# Reshaping an antibody interface against a DUF538 protein

A tryptophan lies beside a tyrosine on one strand of our target, a DUF538 family protein from flowering plants (Magnoliopsida). Neighbouring strands, a loop and a helix complete the site, which faces an antibody Fv.

Target: MKMATALLEEFGLPLGLLPLAEVIEVGFVRATGYMWITQRKKVEHRFKMVSKQVSYDAEITGYVKAKCIKKLKGVKAKELMLWPPVNEITVDHPPTGKIHFKSLAGVTKTFPVEAFAAGQ

Starting antibody: VH: QVQLVQSGAEVKKPGSSVKVSCKASGGTFRRDNIHWVRQAPGQGLEWMGIIIVARDKPYYNQRFKGRVTITADESTSTAYMELSSLRSEDTAVYYCAREEPEVFSRQGMDVWGQGTLVTVSS VL: DIVMTQTPLSLSVTPGQPASISCRSSQSLDEDDGSSSVHWYLQKPGQSPQLLIYEVSNRFSGVPDRFSGSGSGTDFTLKISRVEAEDVGVYYCMQYSYGSVTFGQGTKLEIK

All structures and binding changes here are computed predictions, not measurements. Numbering runs sequentially along each chain rather than following an antibody scheme, and antibody residues are marked heavy or light.

At the start, CDR-H2 covers target Y34 and W36, CDR-H3 reaches the helix carrying target M3, L7 and E10, and CDR-L3 meets the loop at target R30 and A31. This design is the first running best.

## 1. Heavy K57F and light D33E

The heavy K57F, light D33E mutant looks like a large step backward in predicted binding. Originally, heavy K57 rests against target Y34, and light D33 lies near the similarly charged target E10. Glutamate keeps that negative charge, but the mutant cannot be placed reliably on the target, and neither mutation can be blamed alone.

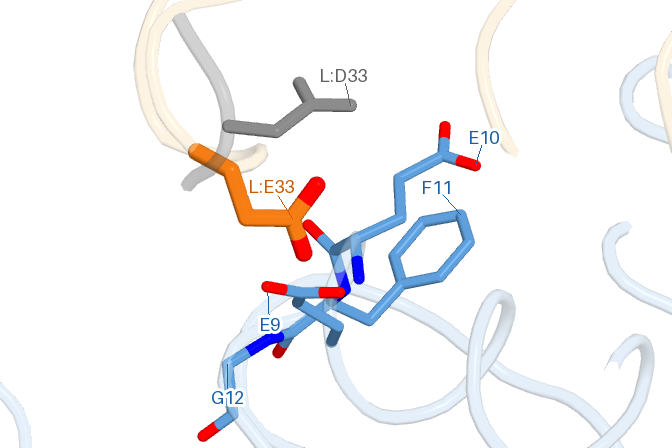
Light D33E, overlaid on the earlier pose near target E10 and F11, with the old side chain gray, the new one orange and target residues blue. Dashes in these pictures mark polar contacts in a single prediction; the description keeps to bonds found in a majority of the models.

## 2. Heavy K57Y

After heavy K57Y, the antibody is predicted to hold the target far more loosely than the running best does. No dependable pose emerges. The flexible lysine may fit against target Y34 where a rigid ring cannot, which would also agree with the phenylalanine mutant.

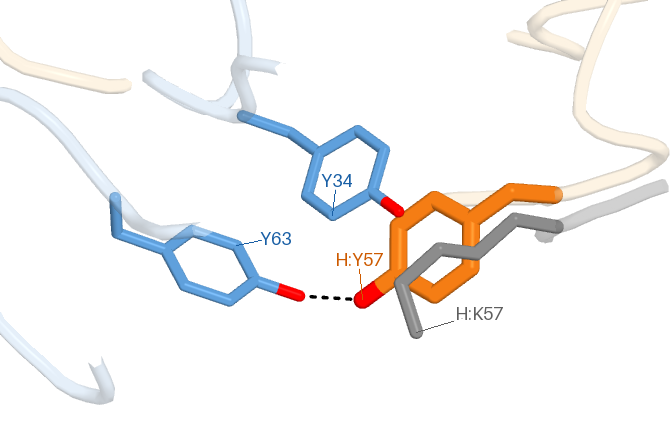
Heavy K57Y beside target Y34 and Y63.

## 3. Light Y96D

Compared with the running best, light Y96D shows a large loss of predicted affinity. The tyrosine lies against target R30 and A31. Although the new contacts are uncertain, a short, charged aspartate probably cannot replace the ring's broad surface.

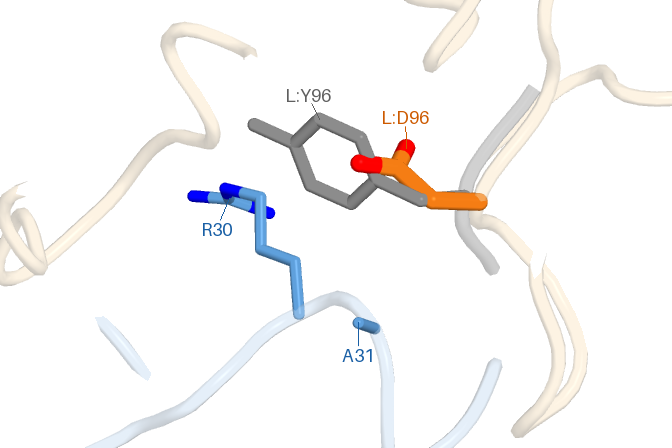
Light Y96D, overlaid on the earlier pose, with target R30 and A31.

## 4. Heavy Y59R

Heavy Y59R leads to a steep drop in predicted affinity. The tyrosine touches target T32, Y34 and Y63 and hydrogen-bonds to the last. Arginine yields no trustworthy pose, perhaps because it cannot reproduce that pairing of flat ring and well-placed hydroxyl.

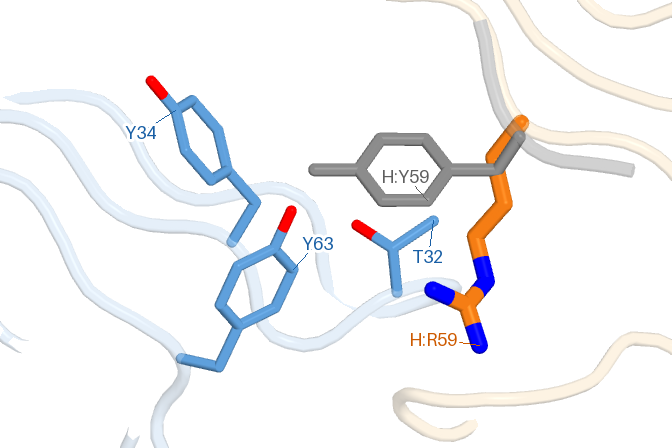
Heavy Y59R among target T32, Y34 and Y63.

## 5. Light S100Y

Introduced into this antibody, light S100Y impairs modelled binding. The serine shares a backbone hydrogen bond with target A31. Tyrosine has the same backbone groups, so its bulk may be the problem, though the mutant's placement is too uncertain to tell.

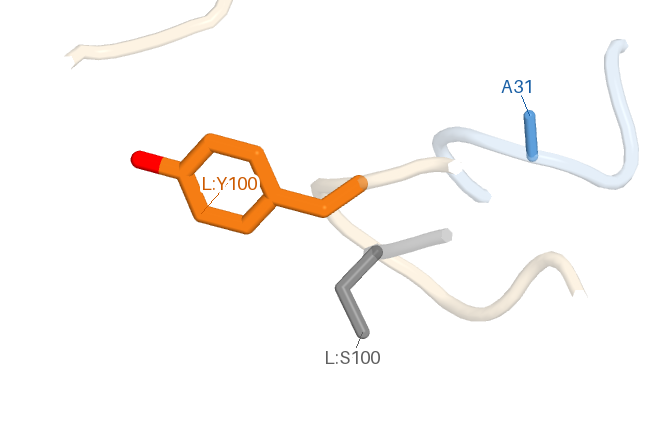
Light S100Y next to target A31.

## 6. Heavy R106P

Modelling heavy R106P suggests much poorer binding. The arginine forms a salt bridge with target E10 and leans on target R30 despite their shared charge. No reliable complex is predicted with proline, which cannot form that bridge and may also distort the loop.

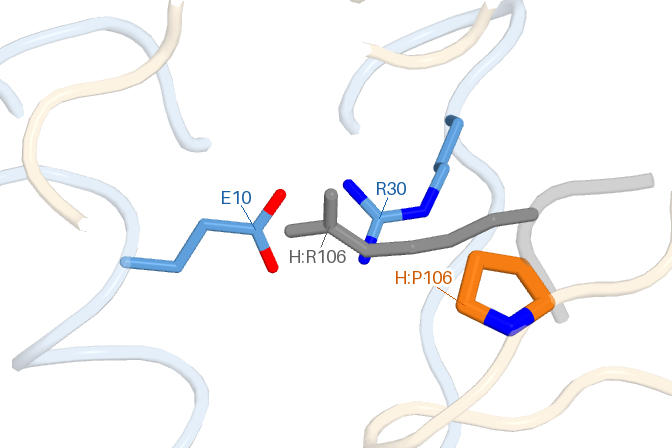
Heavy R106P with target E10 and R30.

## 7. Heavy F104L

The heavy F104L mutant looks like a wash in predicted binding and is not kept. Phenylalanine contacts target M3 and L7, whereas leucine only grazes target A6. Meanwhile, light G99 gains a backbone hydrogen bond with target A31. Either the ring contributes little or the new bond offsets its loss.

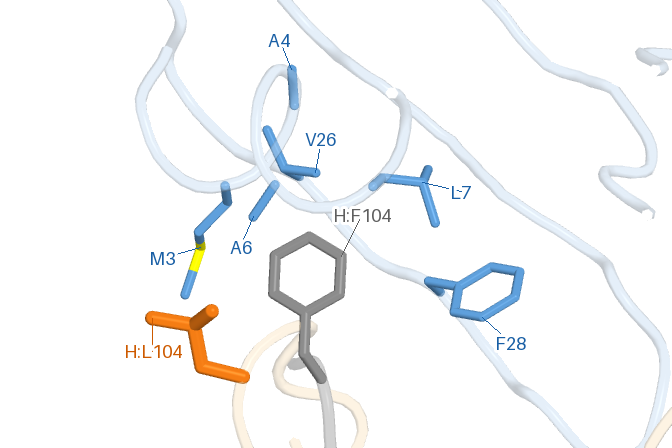
Heavy F104L near target M3, A6 and L7.

## 8. Heavy F104R

With heavy F104R, the antibody is expected to grip more tightly, and this mutant becomes the running best. Arginine trades the ring's contacts with target M3 and L7 for packing against target A6. Heavy V103 now reaches target L7, and its backbone hydrogen-bonds to target R30.

The bond between light G99 and target A31 also appears. Since leucine produces that bond without a net benefit, the resettling of CDR-H3 is the likelier explanation.

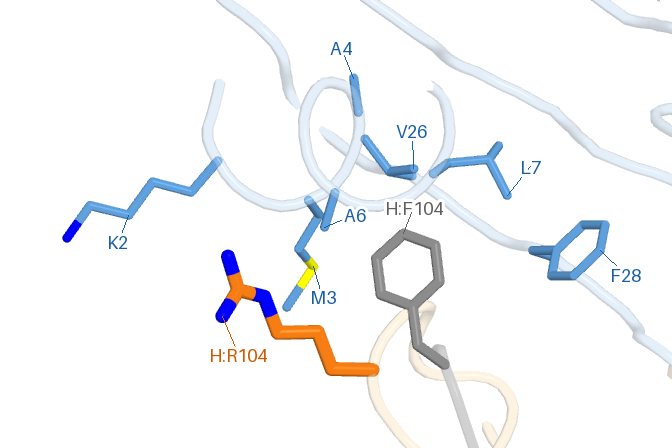
Heavy F104R near target M3, A6 and L7.

## 9. Heavy R55V

Against the new running best, heavy R55V shows a severe loss of computed affinity. The arginine lies across target Y34 and W36, hydrogen-bonds to that tyrosine and forms a salt bridge with target E59. Valine gives no credible pose, plausibly because it lacks both reach and charge.

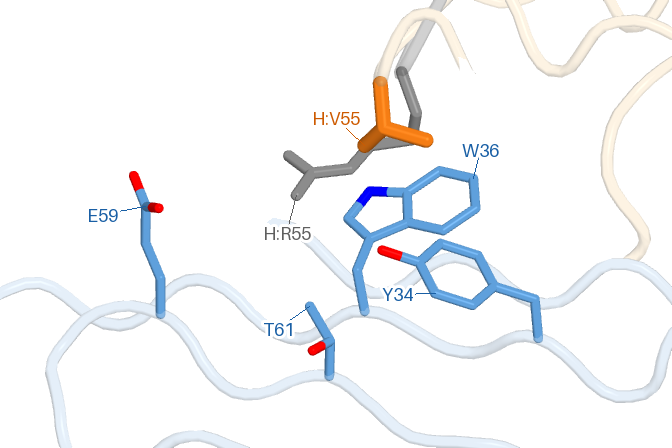
Heavy R55V with target Y34, W36 and E59.

## 10. Heavy R104G and G108D

Pairing heavy R104G with heavy G108D brings a large predicted loss of affinity. Beforehand, heavy R104 meets target A6, while heavy G108 has no stable contact. Removing one side chain could loosen the loop, and adding a charged one could disturb its fit. The mutant's pose is unresolved, and the two effects cannot be separated.

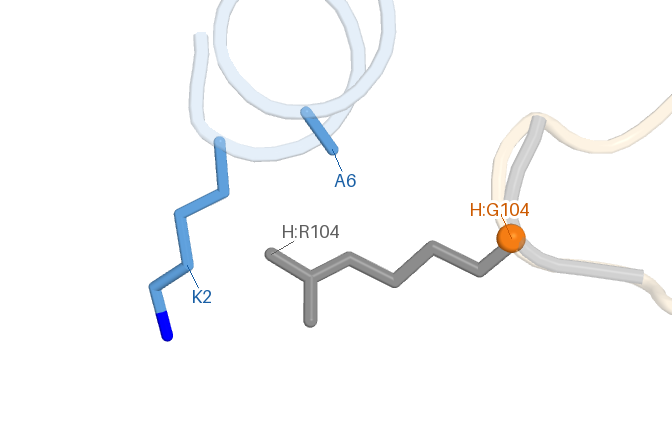
Heavy R104G beside target K2 and A6.

## 11. Heavy P101S and G108L

Introduced together, heavy P101S and G108L greatly improve predicted binding, and both are carried forward. Proline only brushes target G27 and F28, whereas serine makes a backbone hydrogen bond with target F28 and contacts target W36. Replacing proline frees a backbone NH and relaxes the chain, which may help it pair with the target strand.

Leucine adds packing against target R30 and A31, where glycine has no lasting contact. Elsewhere, heavy R31 and E99 gain hydrogen bonds to the backbone of target V26 and R30, respectively, and light E31 and D33 no longer sit near the acidic target E10. The credit belongs to the pair, since neither is tested alone.

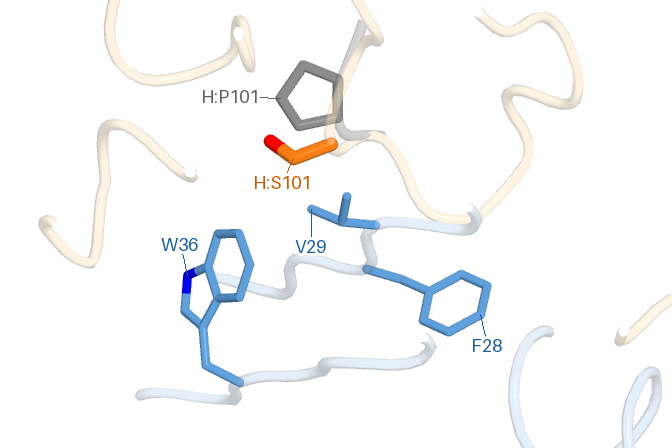
Heavy P101S with target F28, V29 and W36.

## 12. Light Y96R

The prediction for light Y96R points to far poorer binding. Arginine keeps the tyrosine's contact with target A31 but loses target R30, possibly through charge repulsion, and light D33 lets go of target A66. Because aspartate also fares badly here, the missing ring is a simpler explanation than charge alone.

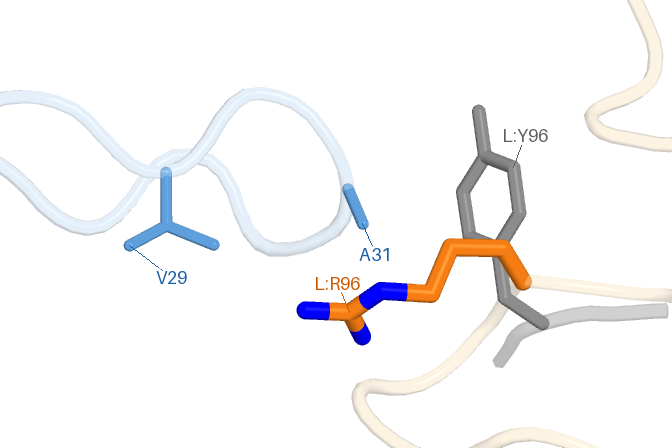
Light Y96R near target V29 and A31, with the old antibody overlaid on the new pose.

## 13. Heavy R104Y

The heavy R104Y mutant looks like a major setback in predicted affinity. Arginine sits against target A6, but the tyrosine mutant has no convincing placement, so contacts cannot explain the size of the drop. Together with the earlier phenylalanine, it suggests that a ring is not the best fit here.

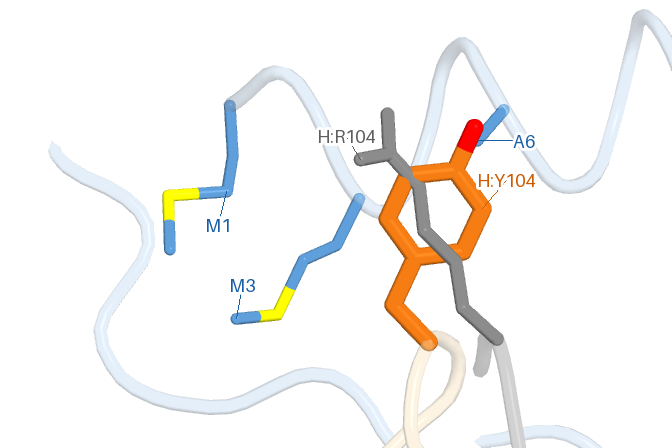
Heavy R104Y near target M1, M3 and A6.

## 14. Heavy A54W

After heavy A54W, the modelled hold on the target is much weaker than that of the running best. Both side chains touch target W36. With tryptophan, however, heavy R30 and R31 lose their salt bridges to target E25, and heavy R31 loses its bond to target V26. The larger residue may push CDR-H1 away, a cost that new contact between light Y98 and target T32 apparently cannot cover.

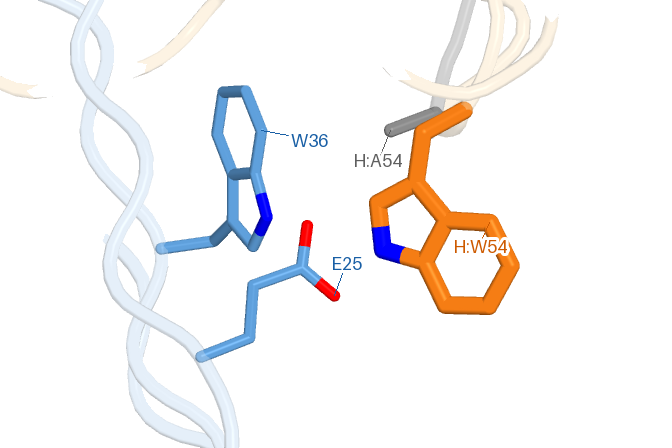
Heavy A54W with target E25 and W36.

## 15. Heavy N33V

Relative to the running best, heavy N33V gains predicted affinity and is kept. Asparagine scarcely reaches target V29, whereas valine nestles against it. Matching two nonpolar side chains seems to outweigh the contacts lost between heavy E99 and target V29 and between light D33 and target A66.

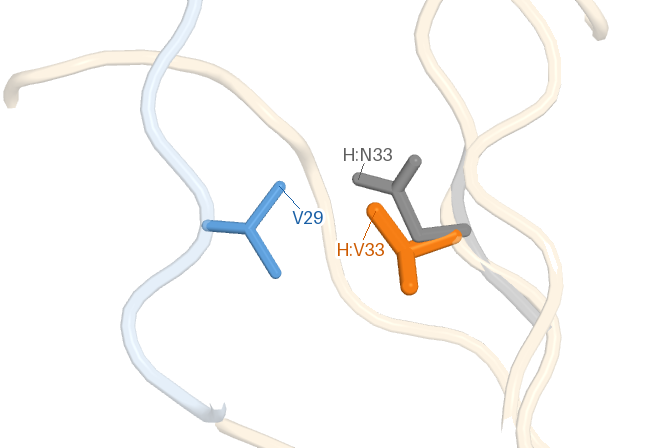
Heavy N33V beside target V29.

## 16. Heavy I52W

For heavy I52W, predicted affinity falls sharply. Tryptophan retains isoleucine's contacts with target V29, Y34 and W36 and adds target G27. Yet heavy R55 loses its hold on target Y34, heavy Y59 loses its hydrogen bond to target Y63, and light D33 again approaches target E10. The extra bulk probably displaces well-fitted neighbours.

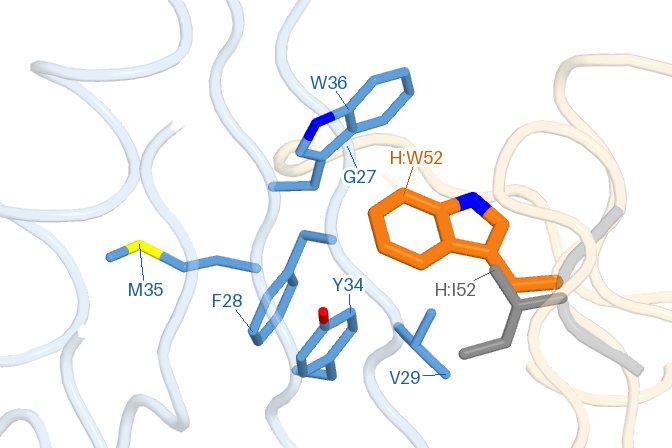
Heavy I52W among target G27, V29, Y34 and W36.

## 17. Light Y96P

Placed in the running best, light Y96P weakens predicted binding. Proline keeps the tyrosine's contact with target A31 but not with target R30. Light G99 also loses its backbone bond to target A31, and light S35 leaves target F11. New packing elsewhere, including heavy R106 against target E10, does not appear to make up for the ring.

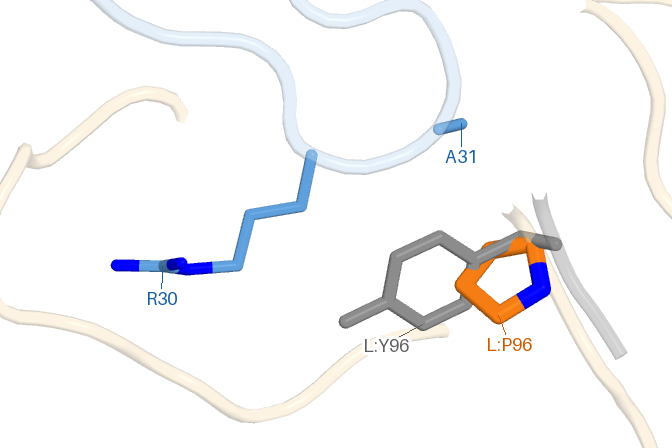
Light Y96P with target R30 and A31.

## What this target wants from a binder

The best design overall carries heavy N33V, P101S, F104R and G108L. It has a confidently modelled interface and is predicted to bind far better than the start.

Final antibody: VH: QVQLVQSGAEVKKPGSSVKVSCKASGGTFRRDVIHWVRQAPGQGLEWMGIIIVARDKPYYNQRFKGRVTITADESTSTAYMELSSLRSEDTAVYYCAREESEVRSRQLMDVWGQGTLVTVSS VL: DIVMTQTPLSLSVTPGQPASISCRSSQSLDEDDGSSSVHWYLQKPGQSPQLLIYEVSNRFSGVPDRFSGSGSGTDFTLKISRVEAEDVGVYYCMQYSYGSVTFGQGTKLEIK

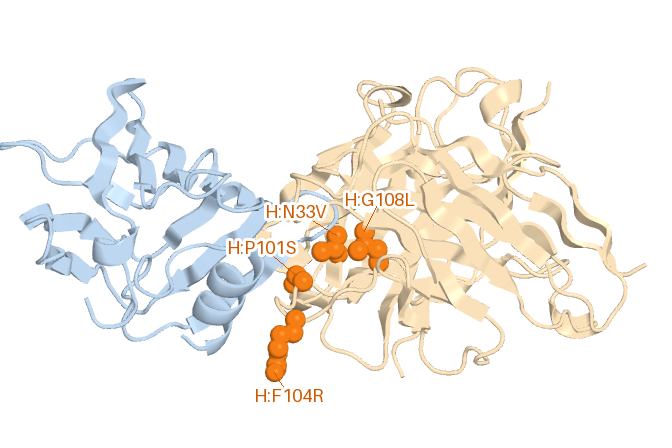
The final complex, with the target pale blue, the antibody pale orange and side chains that differ from the start as orange spheres.

Around target V29, Y34 and W36, the predictions favor modest nonpolar side chains: valine at heavy 33, isoleucine at heavy 52 and alanine at heavy 54. They also favor keeping the long, basic heavy R55 and K57 against target Y34, and heavy Y59 against target Y63. Heavy R30 and R31 supply salt bridges to target E25.

In CDR-H3, the favored arrangement combines serine at heavy 101, bonded to the target strand through its backbone, with leucine at heavy 108. Arginines at heavy 104 and 106 face the helix. The loop at target R30 and A31 is best served by tyrosine at light 96, with small residues at light 99 and 100.

The predictions discourage tryptophan at heavy 52 or 54, tyrosine at heavy 57, heavy 104 or light 100, and proline at heavy 106. Added packing is disfavored when it comes at the expense of the surrounding salt bridges and hydrogen bonds of CDR-H1 and CDR-H2.